Student: A phenylalanine on one of the target's helices lies right under the binder. The target is a LytTR family DNA-binding domain-containing protein from Senegalimassilia: MVDPAEVEFVESERRKVRLHSVRGECIETYATLGQMLDMLPECFVHCHKSYLVNMACIVELRPSSVLLRSGREVPVSQRQRTSVRDSFFHYVGLNAR

The starting binder is an 84-residue minibinder: MTREEVEELRRRIENANADELEDLIDRMVRELARGGLSEEDFERLREGARSAASKRLAELAGVEEISPDLADEAVEYIIEKYRQ

Predicted structure:
């Protein structure tokens, strides 16, 4: 099993998910994003119907995407934009109460 | 706030870790709301908060620098939450 801290984002395609590592490696398995989210650390968030993103790797929040420290860009749906923003700031410890 | 109190708050903000920064921003917002800070002093404190947020975010992401826009958004997120 790949170290979850090395996974930058997860994408789904049909009945599979692909786990993309910081090193550029990609591992496929039969799963849904929901199943993967249950197995992954709390630093992962649903950012798009087809993607989970590792918040520890985010270096920029863009209007329709996030930029990761590797230079990779992952889409964020308009529906989940506020949730991703709130989750990220909660994760980094800058949340409001 | 006295001038001395504003300067102490500025220093605390500039040196804040993540746990402290949110509380200090909350204090900035409360003091502005009750007339204890001028808008000019509030903006100076906001710049300090952005600098502290930038350093913290870069540390967490494991990079030397993060986007200035991300630091600005982090500070605005906290300000909006406490501005009634």
């Amino acid at each position: 099993m790949v170290d979850p801290a090395e996974v930058e984002f997860v994408e789904s395609e049909r009945r599979k998910v692909r786990l993309h590592s910081v090193r550029g490696e990609c591992i496929e398995t039969y799963a849904t994003l929901g199943q993967m989210l249950d197995m992954l650390p709390e630093c992962f968030v649903h950012c798009h119907k087809s993607y989970l993103v590792n918040m520890a790797c985010i270096v920029e929040l863009r209007p329709s995407s996030v930029l990761l420290r590797s230079g990779r860009e992952v889409p964020v749906s308009q529906r989940q934009r506020t949730s991703v923003r709130d989750s990220f700031f909660h994760y980094v410890g800058l949340n409001a109460r | 706030m006295t001038r001395e109190e504003v300067e102490e708050l500025r220093r605390r903000i500039e040196n804040a870790n993540a746990d402290e920064l949110e509380d200090l921003i909350d204090r900035m917002v409360r003091e502005l709301a009750r007339g204890g800070l001028s808008e000019e002093d509030f903006e100076r404190l906001r710049e300090g908060a952005r600098s502290a947020a930038s350093k913290r975010l870069a540390e967490l992401a494991g990079v030397e620098e993060i986007s200035p826009d991300l630091a600005d958004e982090a500070v605005e997120y906290i300000i909006e939450k406490y501005r009634q």

How do they meet?

Tutor: That residue is the target's Phe89, covered by the binder's fourth helix. The third helix lies against the target's Val92, and the second reaches its C-terminal tail. All structures and binding changes here are computed predictions, unconfirmed by measurement. Each round changes the binder and is compared with the parent sequence, the best so far.

Student: What comes of arginine 56 to tyrosine?

Tutor: A predicted gain, which is carried forward. Arg56, in the third helix, has no lasting contact with the target. Tyr56 hydrogen-bonds to the backbone of the target's Val92 and rests against its Leu94. A ring tipped with a hydroxyl plausibly suits this mix of greasy side chain and exposed backbone.

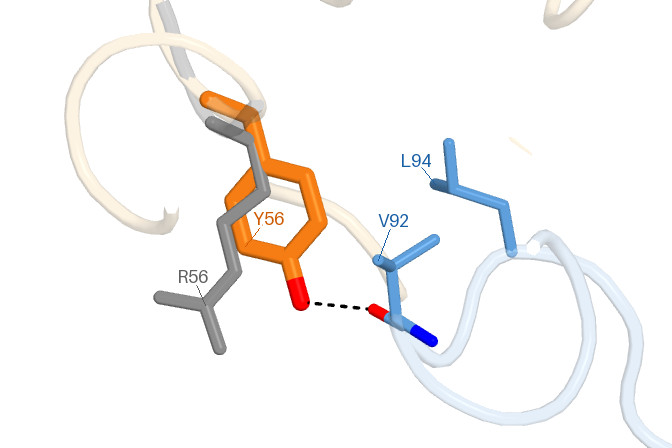
Arginine 56 to tyrosine near target Val92 and Leu94, with the old side chain gray, the new one orange and target residues blue. These views use one predicted model apiece and draw its polar contacts as dashes; only those that persist from model to model count as bonds in the text.

Student: And lysine 81 to arginine?

Tutor: It scores about level, so lysine stays. In the fourth helix, Lys81 grazes the target's Asn95 and Ala96. Arginine keeps the charge and settles against Ala96, apparently to little effect.

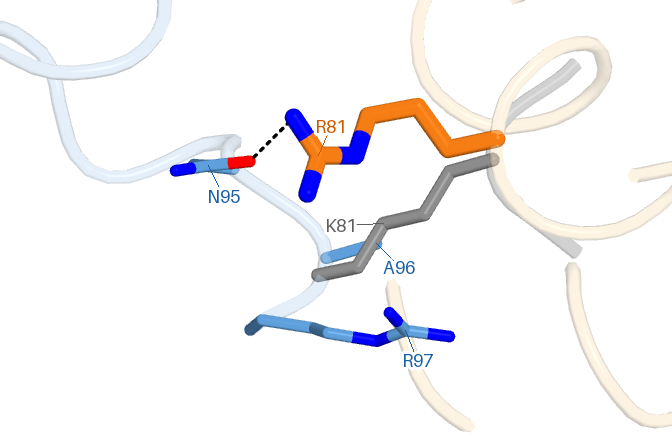
Lysine 81 to arginine, with target Asn95, Ala96 and Arg97.

Student: What about leucine 70 to isoleucine together with glutamate 73 to tyrosine?

Tutor: The pair ranks far worse and is dropped. In the parent's fourth helix, Leu70 nestles among the target's Val59, Glu60, Leu61, Phe88 and Phe89, while Glu73 forms a salt bridge with its Arg85. The variant cannot be placed reliably on the target. Altered shape, lost charge or both could be responsible.

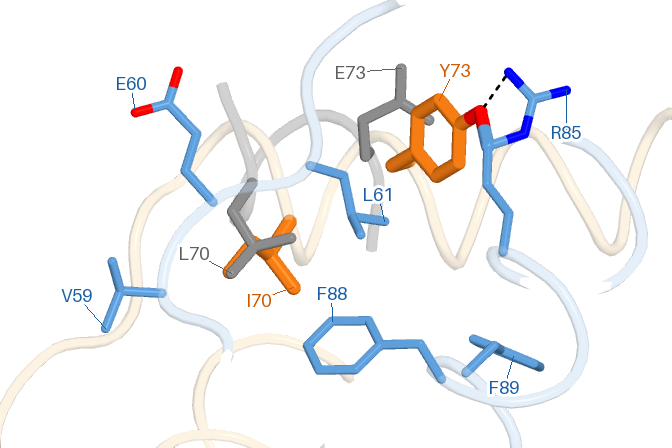
Leucine 70 to isoleucine and glutamate 73 to tyrosine, with target Leu61, Arg85, Phe88 and Phe89.

Student: How does glutamate 22 to aspartate fare?

Tutor: There is no real predicted difference, and glutamate remains. From the second helix, Glu22 touches the target's Leu94 and hydrogen-bonds to its Asn95 backbone. The shorter aspartate loses both, suggesting they contribute little.

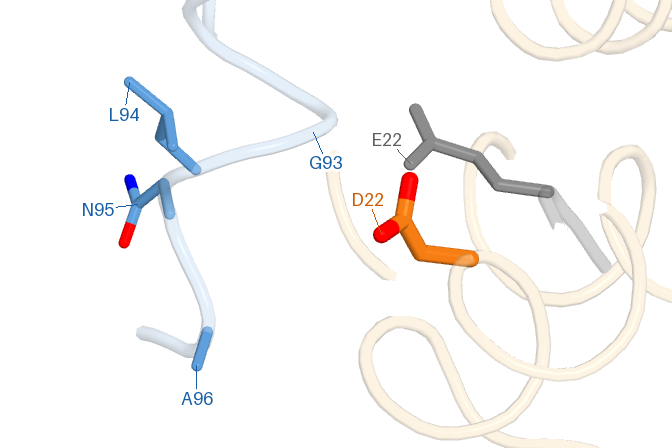
Glutamate 22 to aspartate, with target Gly93 through Ala96.

Student: What does leucine 70 to phenylalanine do?

Tutor: It is predicted to bind more tightly and joins the parent sequence. Phe70 gives up the target's Val59 but keeps Glu60, Leu61, Phe88 and Phe89, and the larger ring probably fits well beside those aromatic neighbors. Nearby contacts shift too: the binder's Ser67 gains a hydrogen bond to the target's Glu60, and the backbone of binder Leu60 gains one to target Arg69.

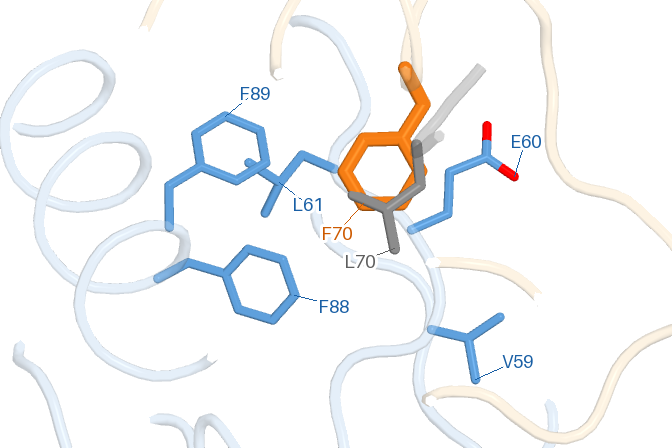
Leucine 70 to phenylalanine, with target Val59, Glu60, Leu61, Phe88 and Phe89.

Student: And glutamate 22 to aspartate on this new parent?

Tutor: This time it ranks better and is kept. Asp22 again gives up the backbone hydrogen bond, and only brushes the target's Asn95, Ala96 and Arg97. The contacts don't explain the gain, but the same change can evidently rank differently on a different parent.

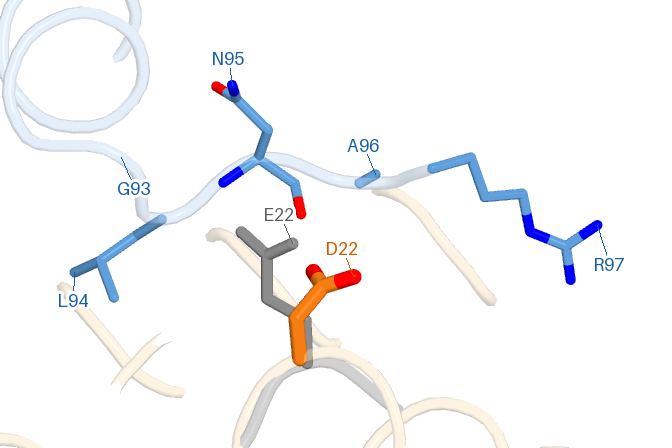
Glutamate 22 to aspartate, with target Gly93 through Arg97.

Student: What happens with tyrosine 82 to alanine?

Tutor: It scores above the parent and replaces it. Tyr82, in the fourth helix, leans on the target's Ala96, whereas alanine makes no steady contact. Removing bulk may give the tail room, though the contacts don't establish that.

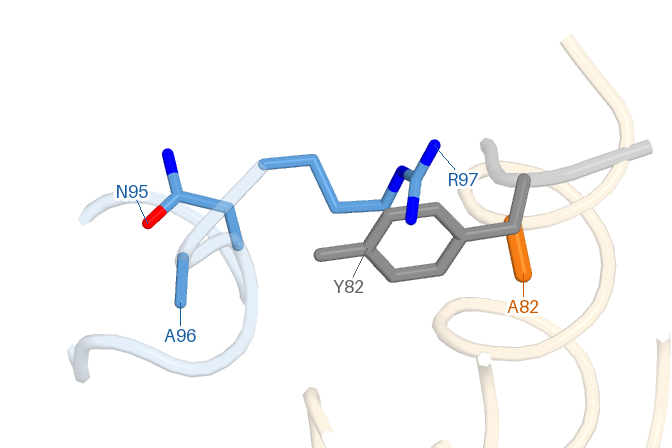
Tyrosine 82 to alanine, with target Asn95, Ala96 and Arg97.

Student: Serine 51 to valine?

Tutor: It ranks about the same, so serine stays. Neither side chain engages the target from this spot on the third helix.

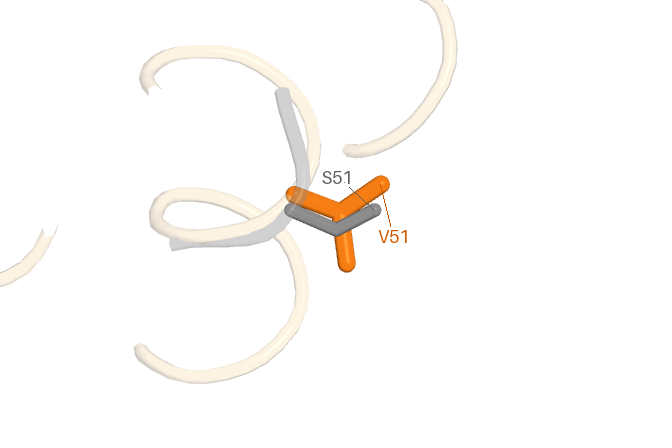
Serine 51 to valine, with no target residue close enough to draw.

Student: How about leucine 60 to valine?

Tutor: Predicted binding is essentially unchanged, and leucine is retained. The shorter valine, in the third helix, loses touch with the target's Val92, which the binder's Tyr56 now packs against. The hydrogen bond to the target's Arg69 survives, since it comes from the binder's backbone.

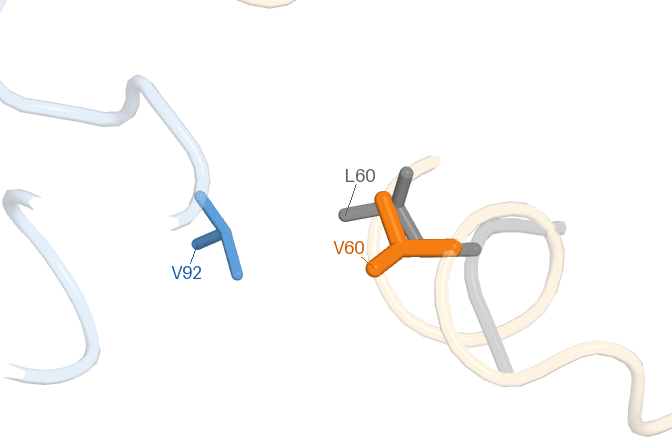
Leucine 60 to valine, with target Val92.

Student: What of tyrosine 77 to histidine with lysine 81 to tyrosine?

Tutor: A predicted loss, so neither is kept. Tyr77, in the fourth helix, spans the target's Asp86, Phe89 and Asn95. Histidine adds a hydrogen bond to Asp86 but no longer reaches Asn95, which the binder's new Tyr81 touches instead. The smaller ring may cover this surface less well, but the two effects cannot be separated.

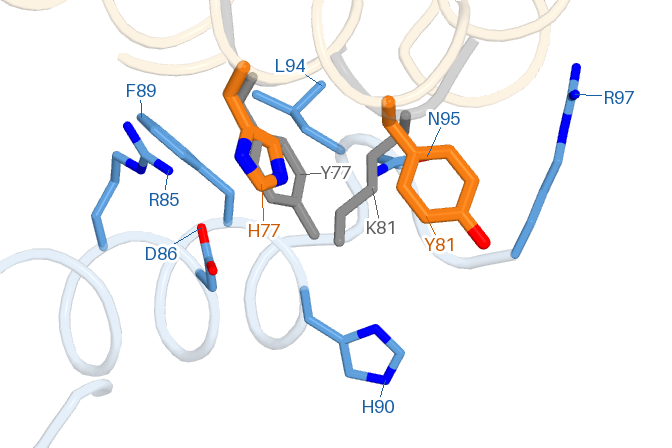
Tyrosine 77 to histidine and lysine 81 to tyrosine, with target Asp86, Phe89 and Asn95.

Student: And leucine 60 to isoleucine?

Tutor: It scores on a par with the parent, which stands. Isoleucine preserves both the contact with the target's Val92 and the backbone bond to its Arg69. Taken with valine, this suggests that the exact aliphatic shape matters little here.

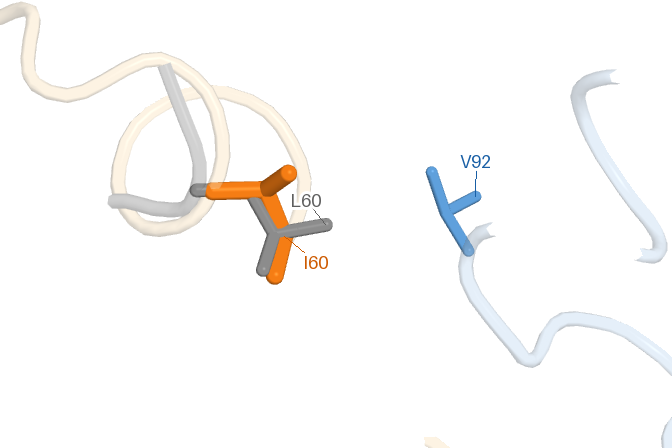
Leucine 60 to isoleucine, with target Val92.

Student: What follows from tyrosine 56 to histidine plus alanine 61 to asparagine?

Tutor: The variant is predicted to bind much more weakly and is set aside. His56 keeps tyrosine's contacts with the target's Val92 and Leu94. Asn61, also in the third helix, still touches the target's Val59 and hydrogen-bonds to its backbone, but loses alanine's backbone bond to target Arg69. Both changes put more polar groups against greasy residues, so either could be costly.

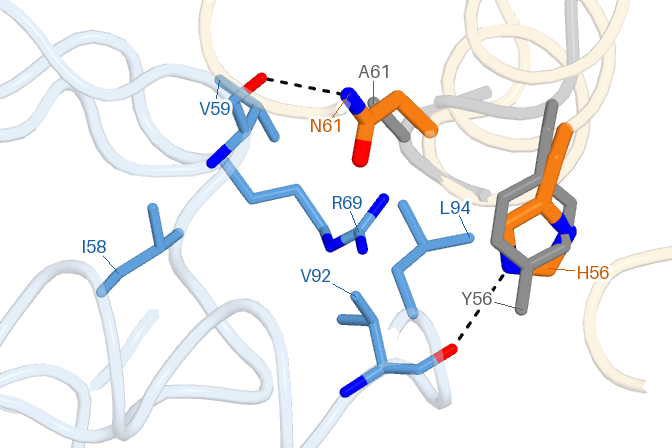
Tyrosine 56 to histidine and alanine 61 to asparagine, with target Val59, Arg69, Val92 and Leu94.

Student: What about glutamate 73 to alanine?

Tutor: A large predicted loss, so glutamate stays. In this parent, Glu73 forms a salt bridge with the target's Arg81 and lies against its Arg85 and Phe89. Alanine keeps only Phe89. An acid beside these arginines seems important, which also fits the earlier variant carrying Tyr73.

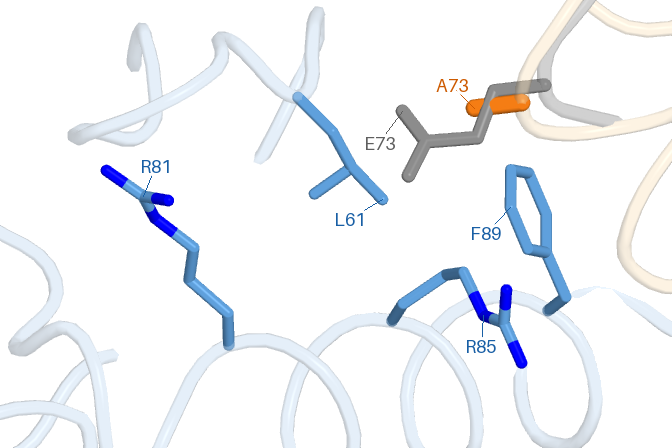
Glutamate 73 to alanine, with target Arg81, Arg85 and Phe89.

Student: Leucine 32 to tyrosine?

Tutor: It ranks level with the parent and is not adopted. This second-helix position has no steady contact with the target, whichever residue it holds.

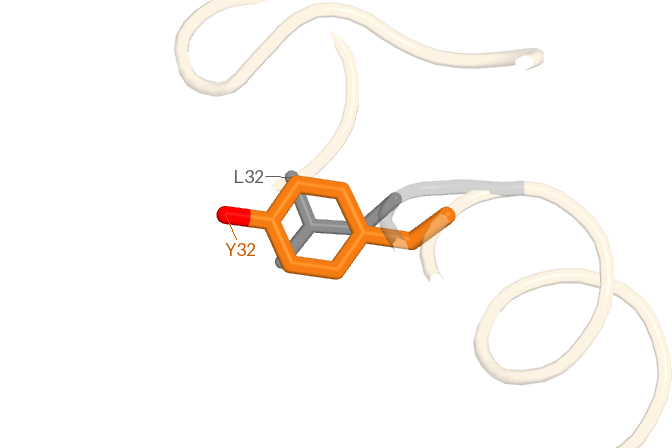
Leucine 32 to tyrosine, with no target residue close enough to draw.

Student: And glutamine 84 to tryptophan?

Tutor: It scores below the parent and is discarded. Neither residue engages the target from the binder's very end, so contacts offer no explanation.

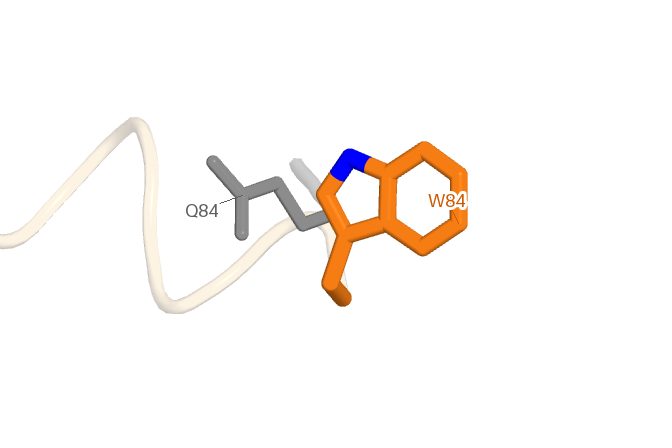
Glutamine 84 to tryptophan, with no target residue close enough to draw.

Student: How does lysine 81 to aspartate turn out?

Tutor: It is predicted to bind more weakly, and lysine remains. Lys81 has no stable partner here, while aspartate touches the target's Ala96 and Arg97 and hydrogen-bonds to their backbone. Holding the tail this way may cost more than it returns, but the added contacts don't account for the loss.

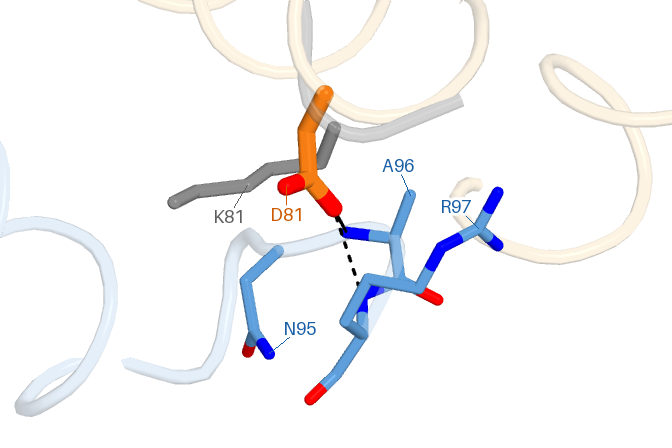
Lysine 81 to aspartate, with target Asn95, Ala96 and Arg97.

Student: What does tyrosine 56 to arginine give?

Tutor: It ranks far worse, so tyrosine is retained. Both the hydrogen bond to the target's Val92 backbone and the packing on its Leu94 disappear. This reverses the first round and supports the inference that the tyrosine anchors this side of the interface.

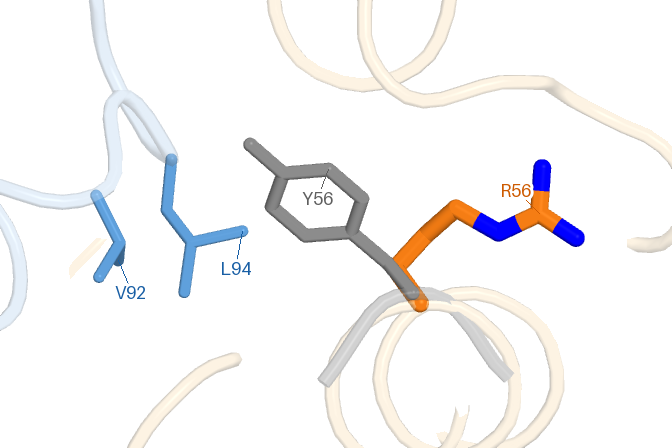
Tyrosine 56 to arginine, with target Val92 and Leu94.

Student: And leucine 57 to isoleucine?

Tutor: It scores far below the parent and is rejected. Leu57, in the third helix, only skims the target's Val92 and Leu94, and isoleucine skims Phe89 and Leu94. However, binder Leu60 loses its bond to target Arg69, and binder Tyr77 leaves target Asn95. Branching close to the backbone may disturb how the helices sit.

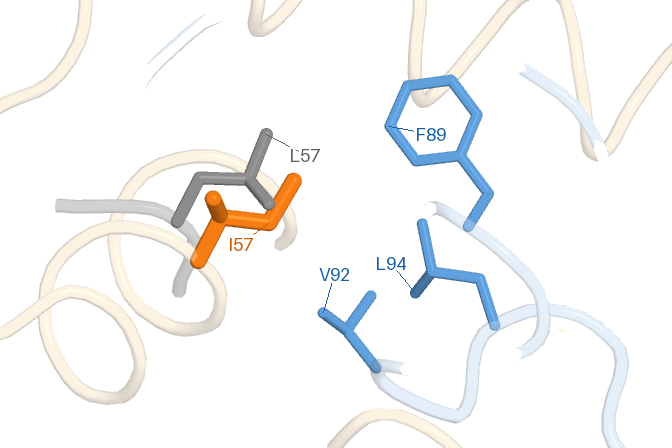
Leucine 57 to isoleucine, with target Phe89, Val92 and Leu94.

Student: What about aspartate 22 to phenylalanine with isoleucine 78 to methionine?

Tutor: Together they bring a predicted gain and are kept. Asp22, which in this parent touches the target's Ala96 and hydrogen-bonds to its backbone, gives way to a ring lying against Asn95 and Ala96. In the fourth helix, Met78 touches the target's Leu94 just as isoleucine does. Nonpolar packing around the tail may improve, but neither change can be credited alone.

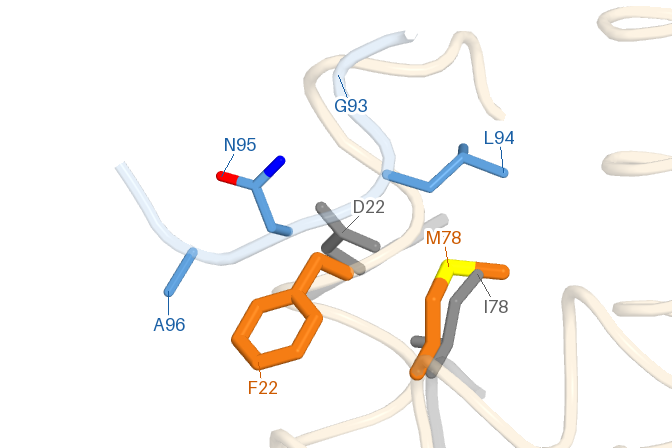
Aspartate 22 to phenylalanine and isoleucine 78 to methionine, with target Gly93 through Ala96.

Student: Which design is best overall?

Tutor: That last one, carrying Phe22, Tyr56, Phe70, Met78 and Ala82. It ranks far better than the start, and its interface is predicted with confidence: MTREEVEELRRRIENANADELFDLIDRMVRELARGGLSEEDFERLREGARSAASKYLAELAGVEEISPDFADEAVEYMIEKARQ

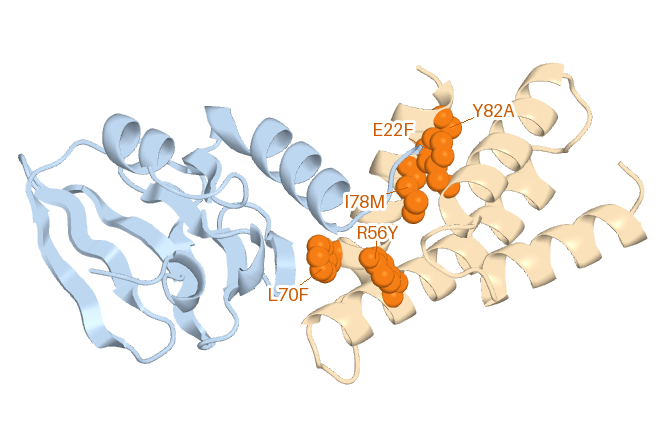
The final complex, with the target pale blue, the binder pale orange and side chains that differ from the start as orange spheres.

Student: So what does this target want from a binder?

Tutor: The predictions favor phenylalanine at binder position 70, against the target's Leu61, Phe88 and Phe89; tyrosine at 56, reaching its Val92 backbone and Leu94; and glutamate at 73, beside its Arg81 and Arg85. They also favor keeping leucine at 57, despite its light contact, and a small residue at 82.

Less certainly, because the changes come in pairs, they favor binder Ala61 by the target's Val59, Tyr77 over its Phe89, and Phe22 with Met78 along its tail. Binder position 60 tolerates leucine, isoleucine or valine.

In the binder, they argue against removing the acid at 73, and against arginine at 56, isoleucine at 57, aspartate at 81 and tryptophan at 84. Extra hydrogen bonds to the target's tail are no guarantee of a predicted gain.